Client: The target is a bacterial thioredoxin-dependent peroxiredoxin: MSRLNYGQLFPALDFPAVGGGTISLPGDLAGSYGVILIYRGSWCPYCNAQLAAFSRALDSLSELNVKVVALSVDDEDTSAALVAKRKLRFPVGHNADADKVAIATGAYVNDDPHYLQSTGFILAPDGTVCLAVYSSGAIGRLVPDDVVGFIRYLTDASGDAISNTEQPHVTRPDGRGTAEQPR

The starting minibinder is: QLLHFGNSPEDRRRNDRFFRAALRFIFEDFRSGDMSQKRFDHLLEETRVLLAGLGFSNVFDEELEAFLQ

The predicted pose of the binder on its target:
């Protein structure tokens, strides 16, 4: 299994969505920064806390041109119950094939019961990976404040590099390209 | 890794709220009948151990005490 690194195109993956239709990644997120939240299951209280926090932050994230999707191995009814109970306001994929997702993304898998460990990605608008967070257990995951901080970091650094101001030219060494204007 | 749990006072407050939210969801689901006693006992012990290891035993103790009232 290969971990996804900065600059790699996110693999093409499709998932049935709660409420009908299909989530097609990375295409559905194109033109925006994308947050992809792979979660362990509705039974996981840490995943519940994470997803609820992202739902509460969604207006702020949208102001930064960020879209959120989440997915798990949970079946449709289980996933729909989670969406309703936690008032999730972003697309939620269900019935993900844990082994296929693990092969494509490097996400950790628990064998019995069979589920994906928490894994988070931030994608650039072109679908390339800006950040990946892999957990091998219950703790350690992407949260909304990390996304906001990271996006602002990217846009601030790109603004500095693009600006031809009277200030001394100081460029950040990480090779970041042009980002959208700060919001 | 800049996006993992930090040690600043702000990071600690953020993590405190996150863990309290997780515990409250465990208690809510158990009280509502959405979670079996066996599942509840497992999640509660797992969370106690994890929070103790991360230095958040006060969060666990306070939320459990509030639930038992």

Where do they meet?

Consultant: Around the target's helical Pro45, Tyr46 and Lys85, and loop residues including Trp43 and Ile139. All structures and binding verdicts here come from computation, not experiment.

Client: What about the binder substitutions Phe18Met and Ala22Leu, in helix 1? Phe18 lies against target Tyr46, Ala49, Gln50 and Arg141, and Ala22 against Pro45 and Tyr46.

Consultant: The mutant ranks lower than the starting design and cannot be placed reliably. Leucine may crowd alanine's small space.

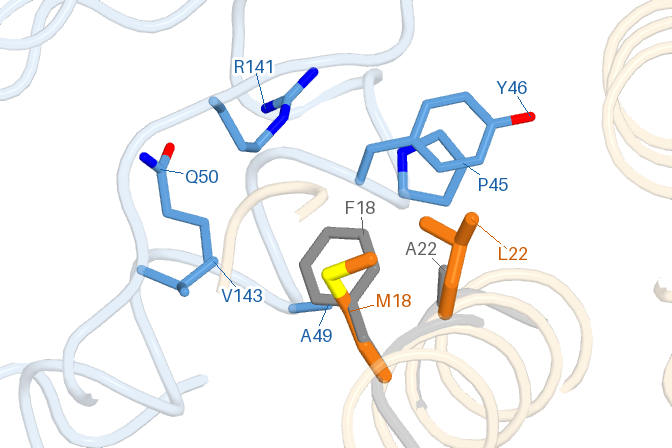
Phe18Met and Ala22Leu overlaid on the earlier pose near target Pro45 and Tyr46, with old side chains gray, new ones orange and target residues blue. Only one of the repeated predictions is pictured each time, with dashes for its possible hydrogen bonds; some don't hold up in repeat predictions, and the text doesn't count them.

Client: And Asp34Tyr, Arg39Trp and Glu46Trp? Loop residue Asp34 pairs with target Lys85. In helix 2, Arg39 meets target Trp43, while Glu46 grazes target Arg40, Tyr46 and Ala138.

Consultant: This is inferior by the score, with no dependable pose. Losing a salt bridge or adding bulky rings could be responsible.

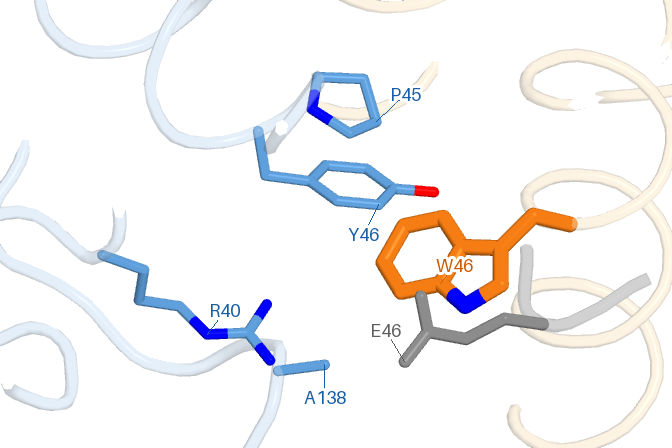
Glu46Trp beside target Arg40, Pro45, Tyr46 and Ala138.

Client: Asp29Glu with Arg39Met? Asp29, in helix 1, forms salt bridges to target Lys85 and Arg86, and Arg39 touches target Trp43.

Consultant: The pair is predicted to boost binding greatly and becomes the working design. The pose shifts: Glu29 keeps the Lys85 bridge, and Met39 contacts target Trp43 and Pro113. An uncharged chain plausibly suits those rings, though neither substitution is isolated.

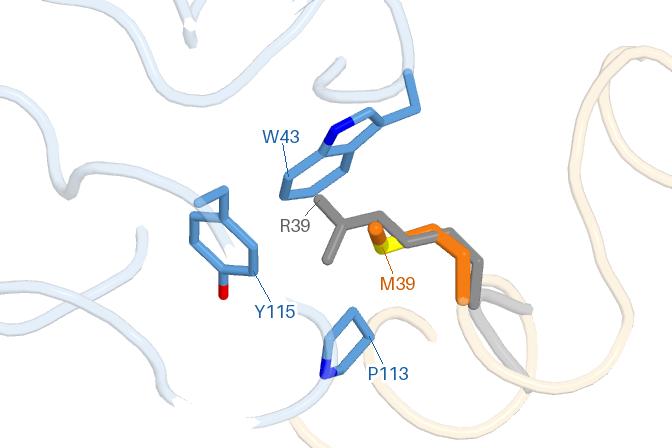
Arg39Met near target Trp43, Pro113 and Tyr115, with the old binder overlaid on the new pose.

Client: How do Phe5Lys and Phe25Leu fare? Loop residue Phe5 rests on target Ile139, and Phe25, in helix 1, on target Trp43, Pro45 and Asn48.

Consultant: They rank far below the working design. Lys5 finds no lasting partner, Leu25 misses Trp43, and binder Leu43 loses target Pro45. Reduced nonpolar coverage is a likely cause.

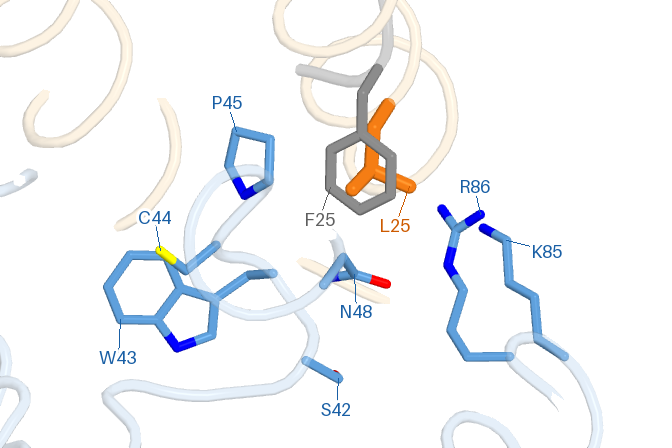
Phe25Leu near target Trp43, Pro45 and Asn48.

Client: Ala22Leu with Met39Leu? Ala22 now touches target Pro45, and Met39 target Trp43 and Pro113.

Consultant: They are predicted to diminish binding sharply. Leu39 keeps its partners and Leu22 adds target Tyr46, but binder Leu2, Phe5 and Phe25 lose target Ala53, Ile139 and Trp43, respectively. Bulk at 22 may lever the binder away.

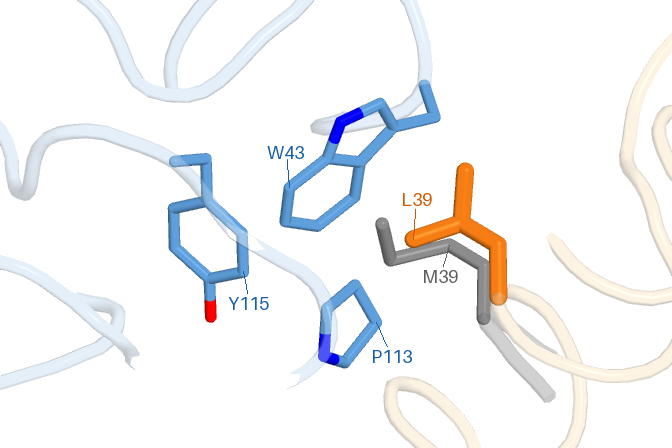
Met39Leu beside target Trp43, Pro113 and Tyr115.

Client: What of Leu43Phe and Leu50Asn, in helix 2? Leu43 sits against target Trp43 and Pro45, and Leu50 against target Ile139.

Consultant: The mutant is far inferior by the score. Phe43 also reaches target Tyr46, but binder Thr47 loses its hydrogen bond to that tyrosine. The ring may intrude, and polar Asn50, still against Ile139, probably suits it poorly.

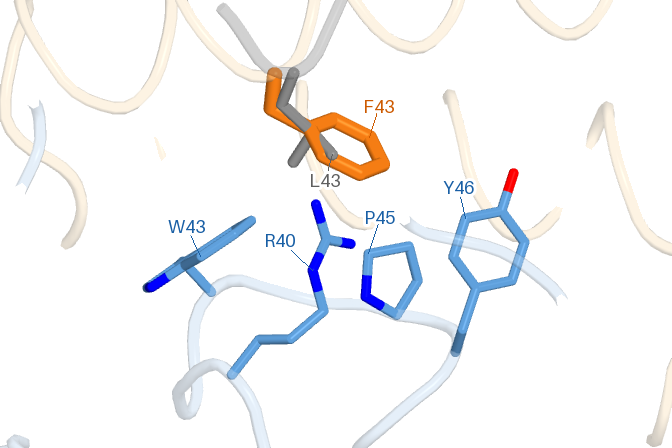
Leu43Phe among target Arg40, Trp43, Pro45 and Tyr46.

Client: Phe25Val and Met35Leu? Phe25 covers target Trp43, Pro45 and Asn48, and loop residue Met35 touches Trp43.

Consultant: These rank much lower. Leu35 retains Trp43, but Val25 only brushes target Pro45 and Arg86, and binder Leu43 loses Pro45. Valine seems too short for this surface.

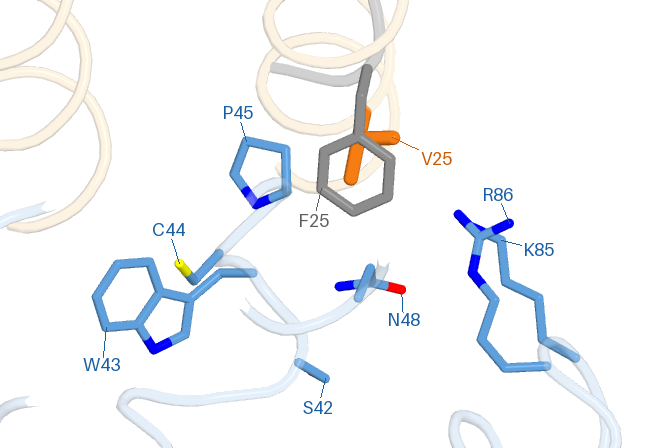
Phe25Val near target Trp43, Pro45, Asn48 and Arg86.

Client: Suppose helix 2 takes Leu43Gln and Thr47His. Leu43 contacts target Trp43 and Pro45, and Thr47 hydrogen-bonds to target Tyr46.

Consultant: That is superior by the score and becomes the working design. Gln43 lies against target Trp43 and hydrogen-bonds to its backbone. His47 keeps the Tyr46 bond and also leans on that residue, as does binder Ala22. Combining polar bonds with close fit may explain the joint gain.

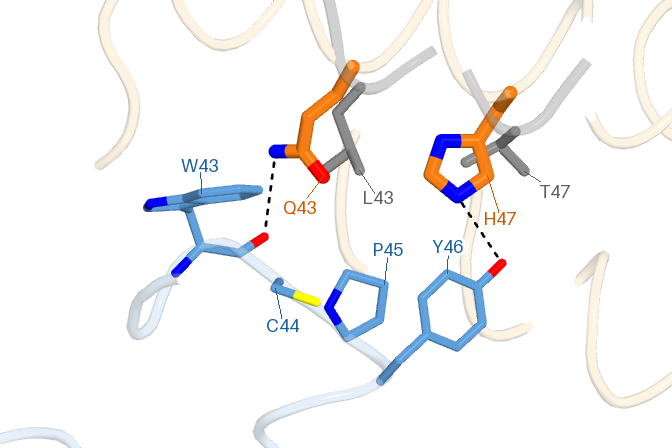
Leu43Gln and Thr47His beside target Trp43, Cys44, Pro45 and Tyr46.

Client: Phe18Leu with Phe25Leu? Phe18 now meets target Tyr46, and Phe25 still spans target Trp43, Pro45 and Asn48.

Consultant: The prediction is diminished binding. Leu18 loses regular contact, Leu25 holds only Pro45, and binder Met35 leaves target Trp43. Leucine apparently covers less than the rings do.

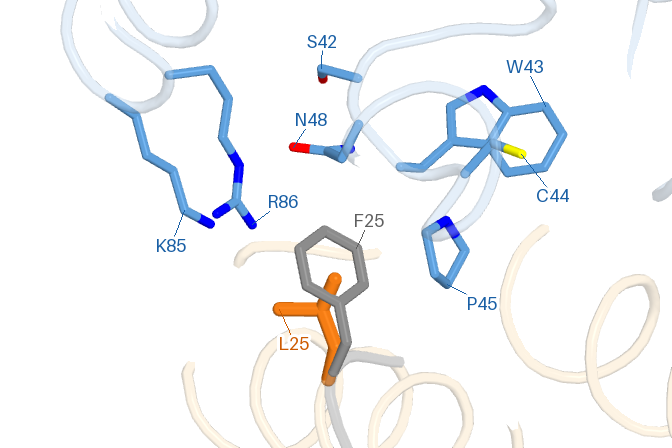
Phe25Leu near target Trp43, Pro45 and Asn48.

Client: And Phe18Ile, Leu50Tyr and Leu54Ala? Phe18 contacts target Tyr46. In helix 2, Leu50 rests on target Ile139, which Leu54 just skims.

Consultant: The ranking is about level, so the working design stays. Ile18 grazes Tyr46, Tyr50 keeps Ile139, and Ala54 falls out of reach. The ring at 18 looks dispensable, which points toward Phe25Leu in the previous mutant.

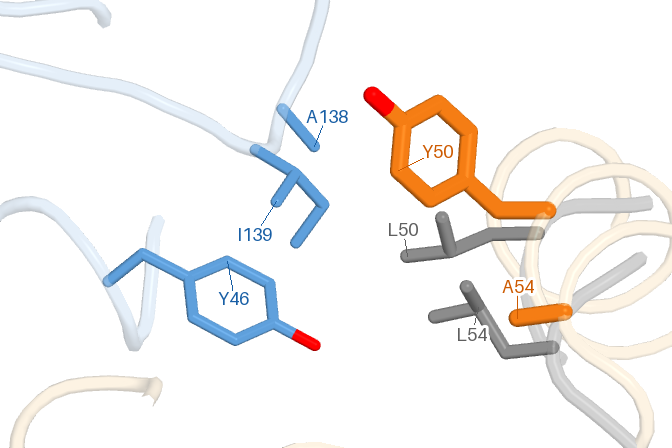
Leu50Tyr and Leu54Ala near target Tyr46, Ala138 and Ile139.

Client: Gln37Glu and Val49Lys in helix 2, plus Leu68Arg in helix 3? None of the originals consistently touches the target.

Consultant: Predicted binding is essentially unchanged, and they are not kept. The new charges also lie off the interface, presumably why they matter little, although binder Gln1 gains contact with target Val143.

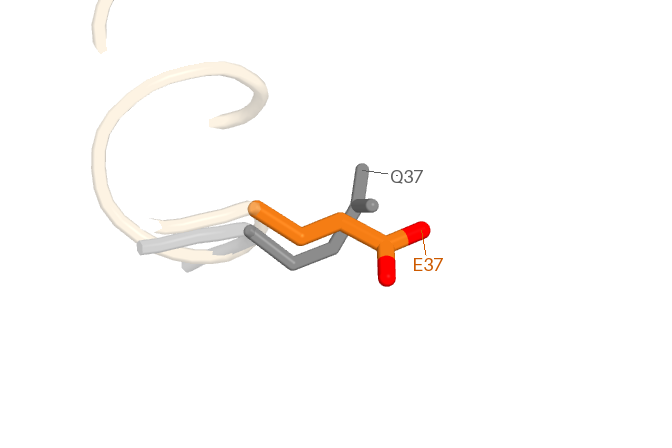
Gln37Glu, with no target residue close enough to draw.

Client: What about Leu2Ala and Met39Ile? Loop residue Leu2 meets target Ala49, Ala53 and Val143, and Met39 now meets target Trp43, Pro113 and Tyr115.

Consultant: They are comparable by the score and not adopted. Ala2 disengages, Ile39 keeps Trp43 and Pro113, and binder Phe25 and Lys38 lose target Trp43 and Asp112, respectively. Those lost contacts seem expendable. Tolerance of isoleucine also hints that Ala22Leu, more than Met39Leu, causes that earlier pair's drop.

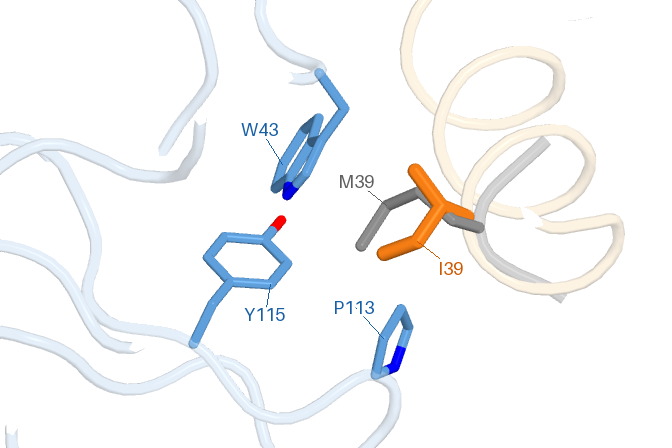
Met39Ile beside target Trp43, Pro113 and Tyr115.

Client: Asn58Trp and Asp61Glu? Both positions are in helix 3, without persistent target contacts.

Consultant: The mutant ranks about the same and is set aside. Neither new side chain engages the target, and binder Phe25 again loses target Trp43 at no evident cost.

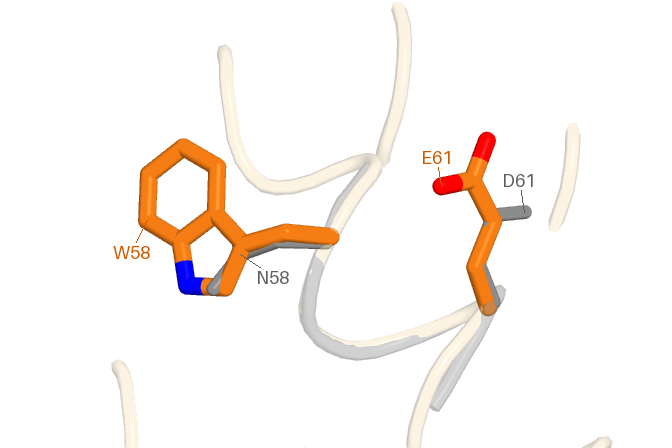
Asn58Trp and Asp61Glu, with no target residue close enough to draw.

Client: Ala22Met, Phe25Tyr and Gln43Lys? Ala22 touches target Pro45 and Tyr46, Phe25 target Trp43, Pro45 and Asn48, and Gln43 bonds to the target's Trp43 backbone.

Consultant: Together they are predicted to diminish binding severely, and the pose is uncertain. Crowding at 22, a hydroxyl at 25 or a charge at 43 could each contribute.

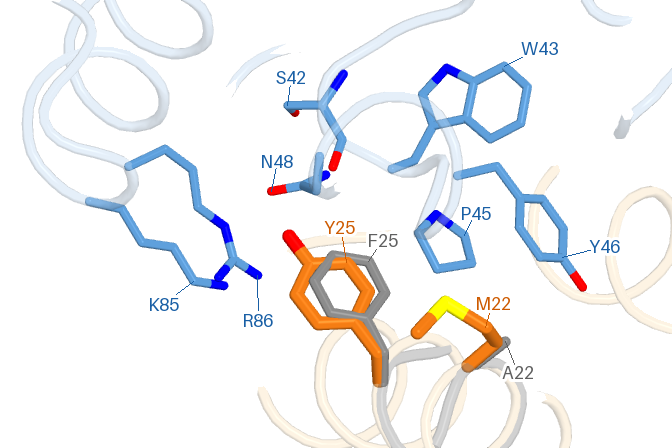
Ala22Met and Phe25Tyr overlaid on the earlier pose near target Trp43, Pro45, Tyr46 and Asn48.

Client: And His4Tyr in the opening loop, Asn15Leu in helix 1 and Glu65Arg in helix 3? None of the originals has a regular target partner.

Consultant: This mutant ranks higher and becomes the working design. The replacements have no regular partners either, so contacts do not explain the gain.

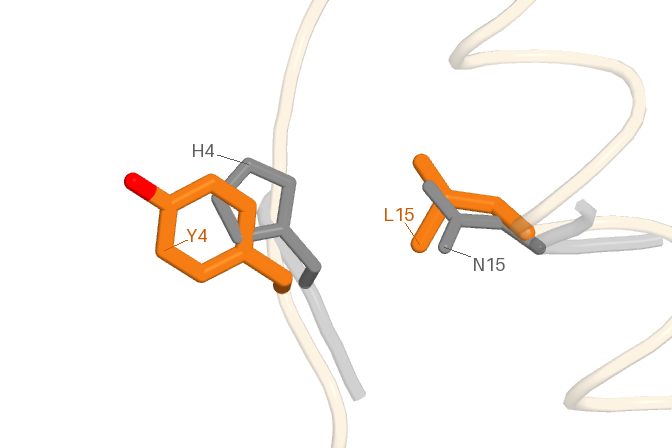
His4Tyr and Asn15Leu, with no target residue close enough to draw.

Client: Which design is best overall?

Consultant: That one, which ranks far above the start and has a confidently predicted interface. It carries His4Tyr, Asn15Leu, Asp29Glu, Arg39Met, Leu43Gln, Thr47His and Glu65Arg: QLLYFGNSPEDRRRLDRFFRAALRFIFEEFRSGDMSQKMFDHQLEEHRVLLAGLGFSNVFDEELRAFLQ

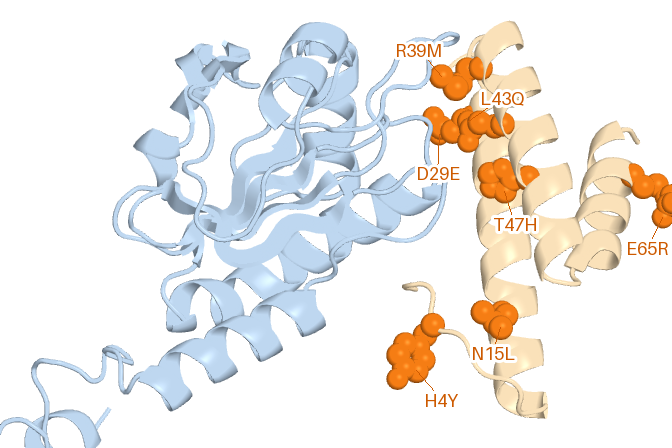
The final complex, target pale blue and binder pale orange, with side chains that differ from the start as orange spheres.

Client: So what does this target want from a binder?

Consultant: The predictions favor close coverage of target Trp43, Pro45 and Tyr46. On the binder, that means small Ala22, broad Phe25, nonpolar methionine or isoleucine at 39, and the hydrogen-bonding pair Gln43 and His47. Leucine or tyrosine at binder position 50 suits target Ile139.

Around that core, binder Glu29, Lys38 and Glu46 form salt bridges with target Lys85, Asp112 and Arg40, respectively, and binder His42 hydrogen-bonds to target Tyr115.

The predictions argue against enlarging Ala22, replacing Phe25, or putting phenylalanine or lysine at binder position 43 or asparagine at 50. Each of those substitutions comes with others, so its individual effect remains an inference.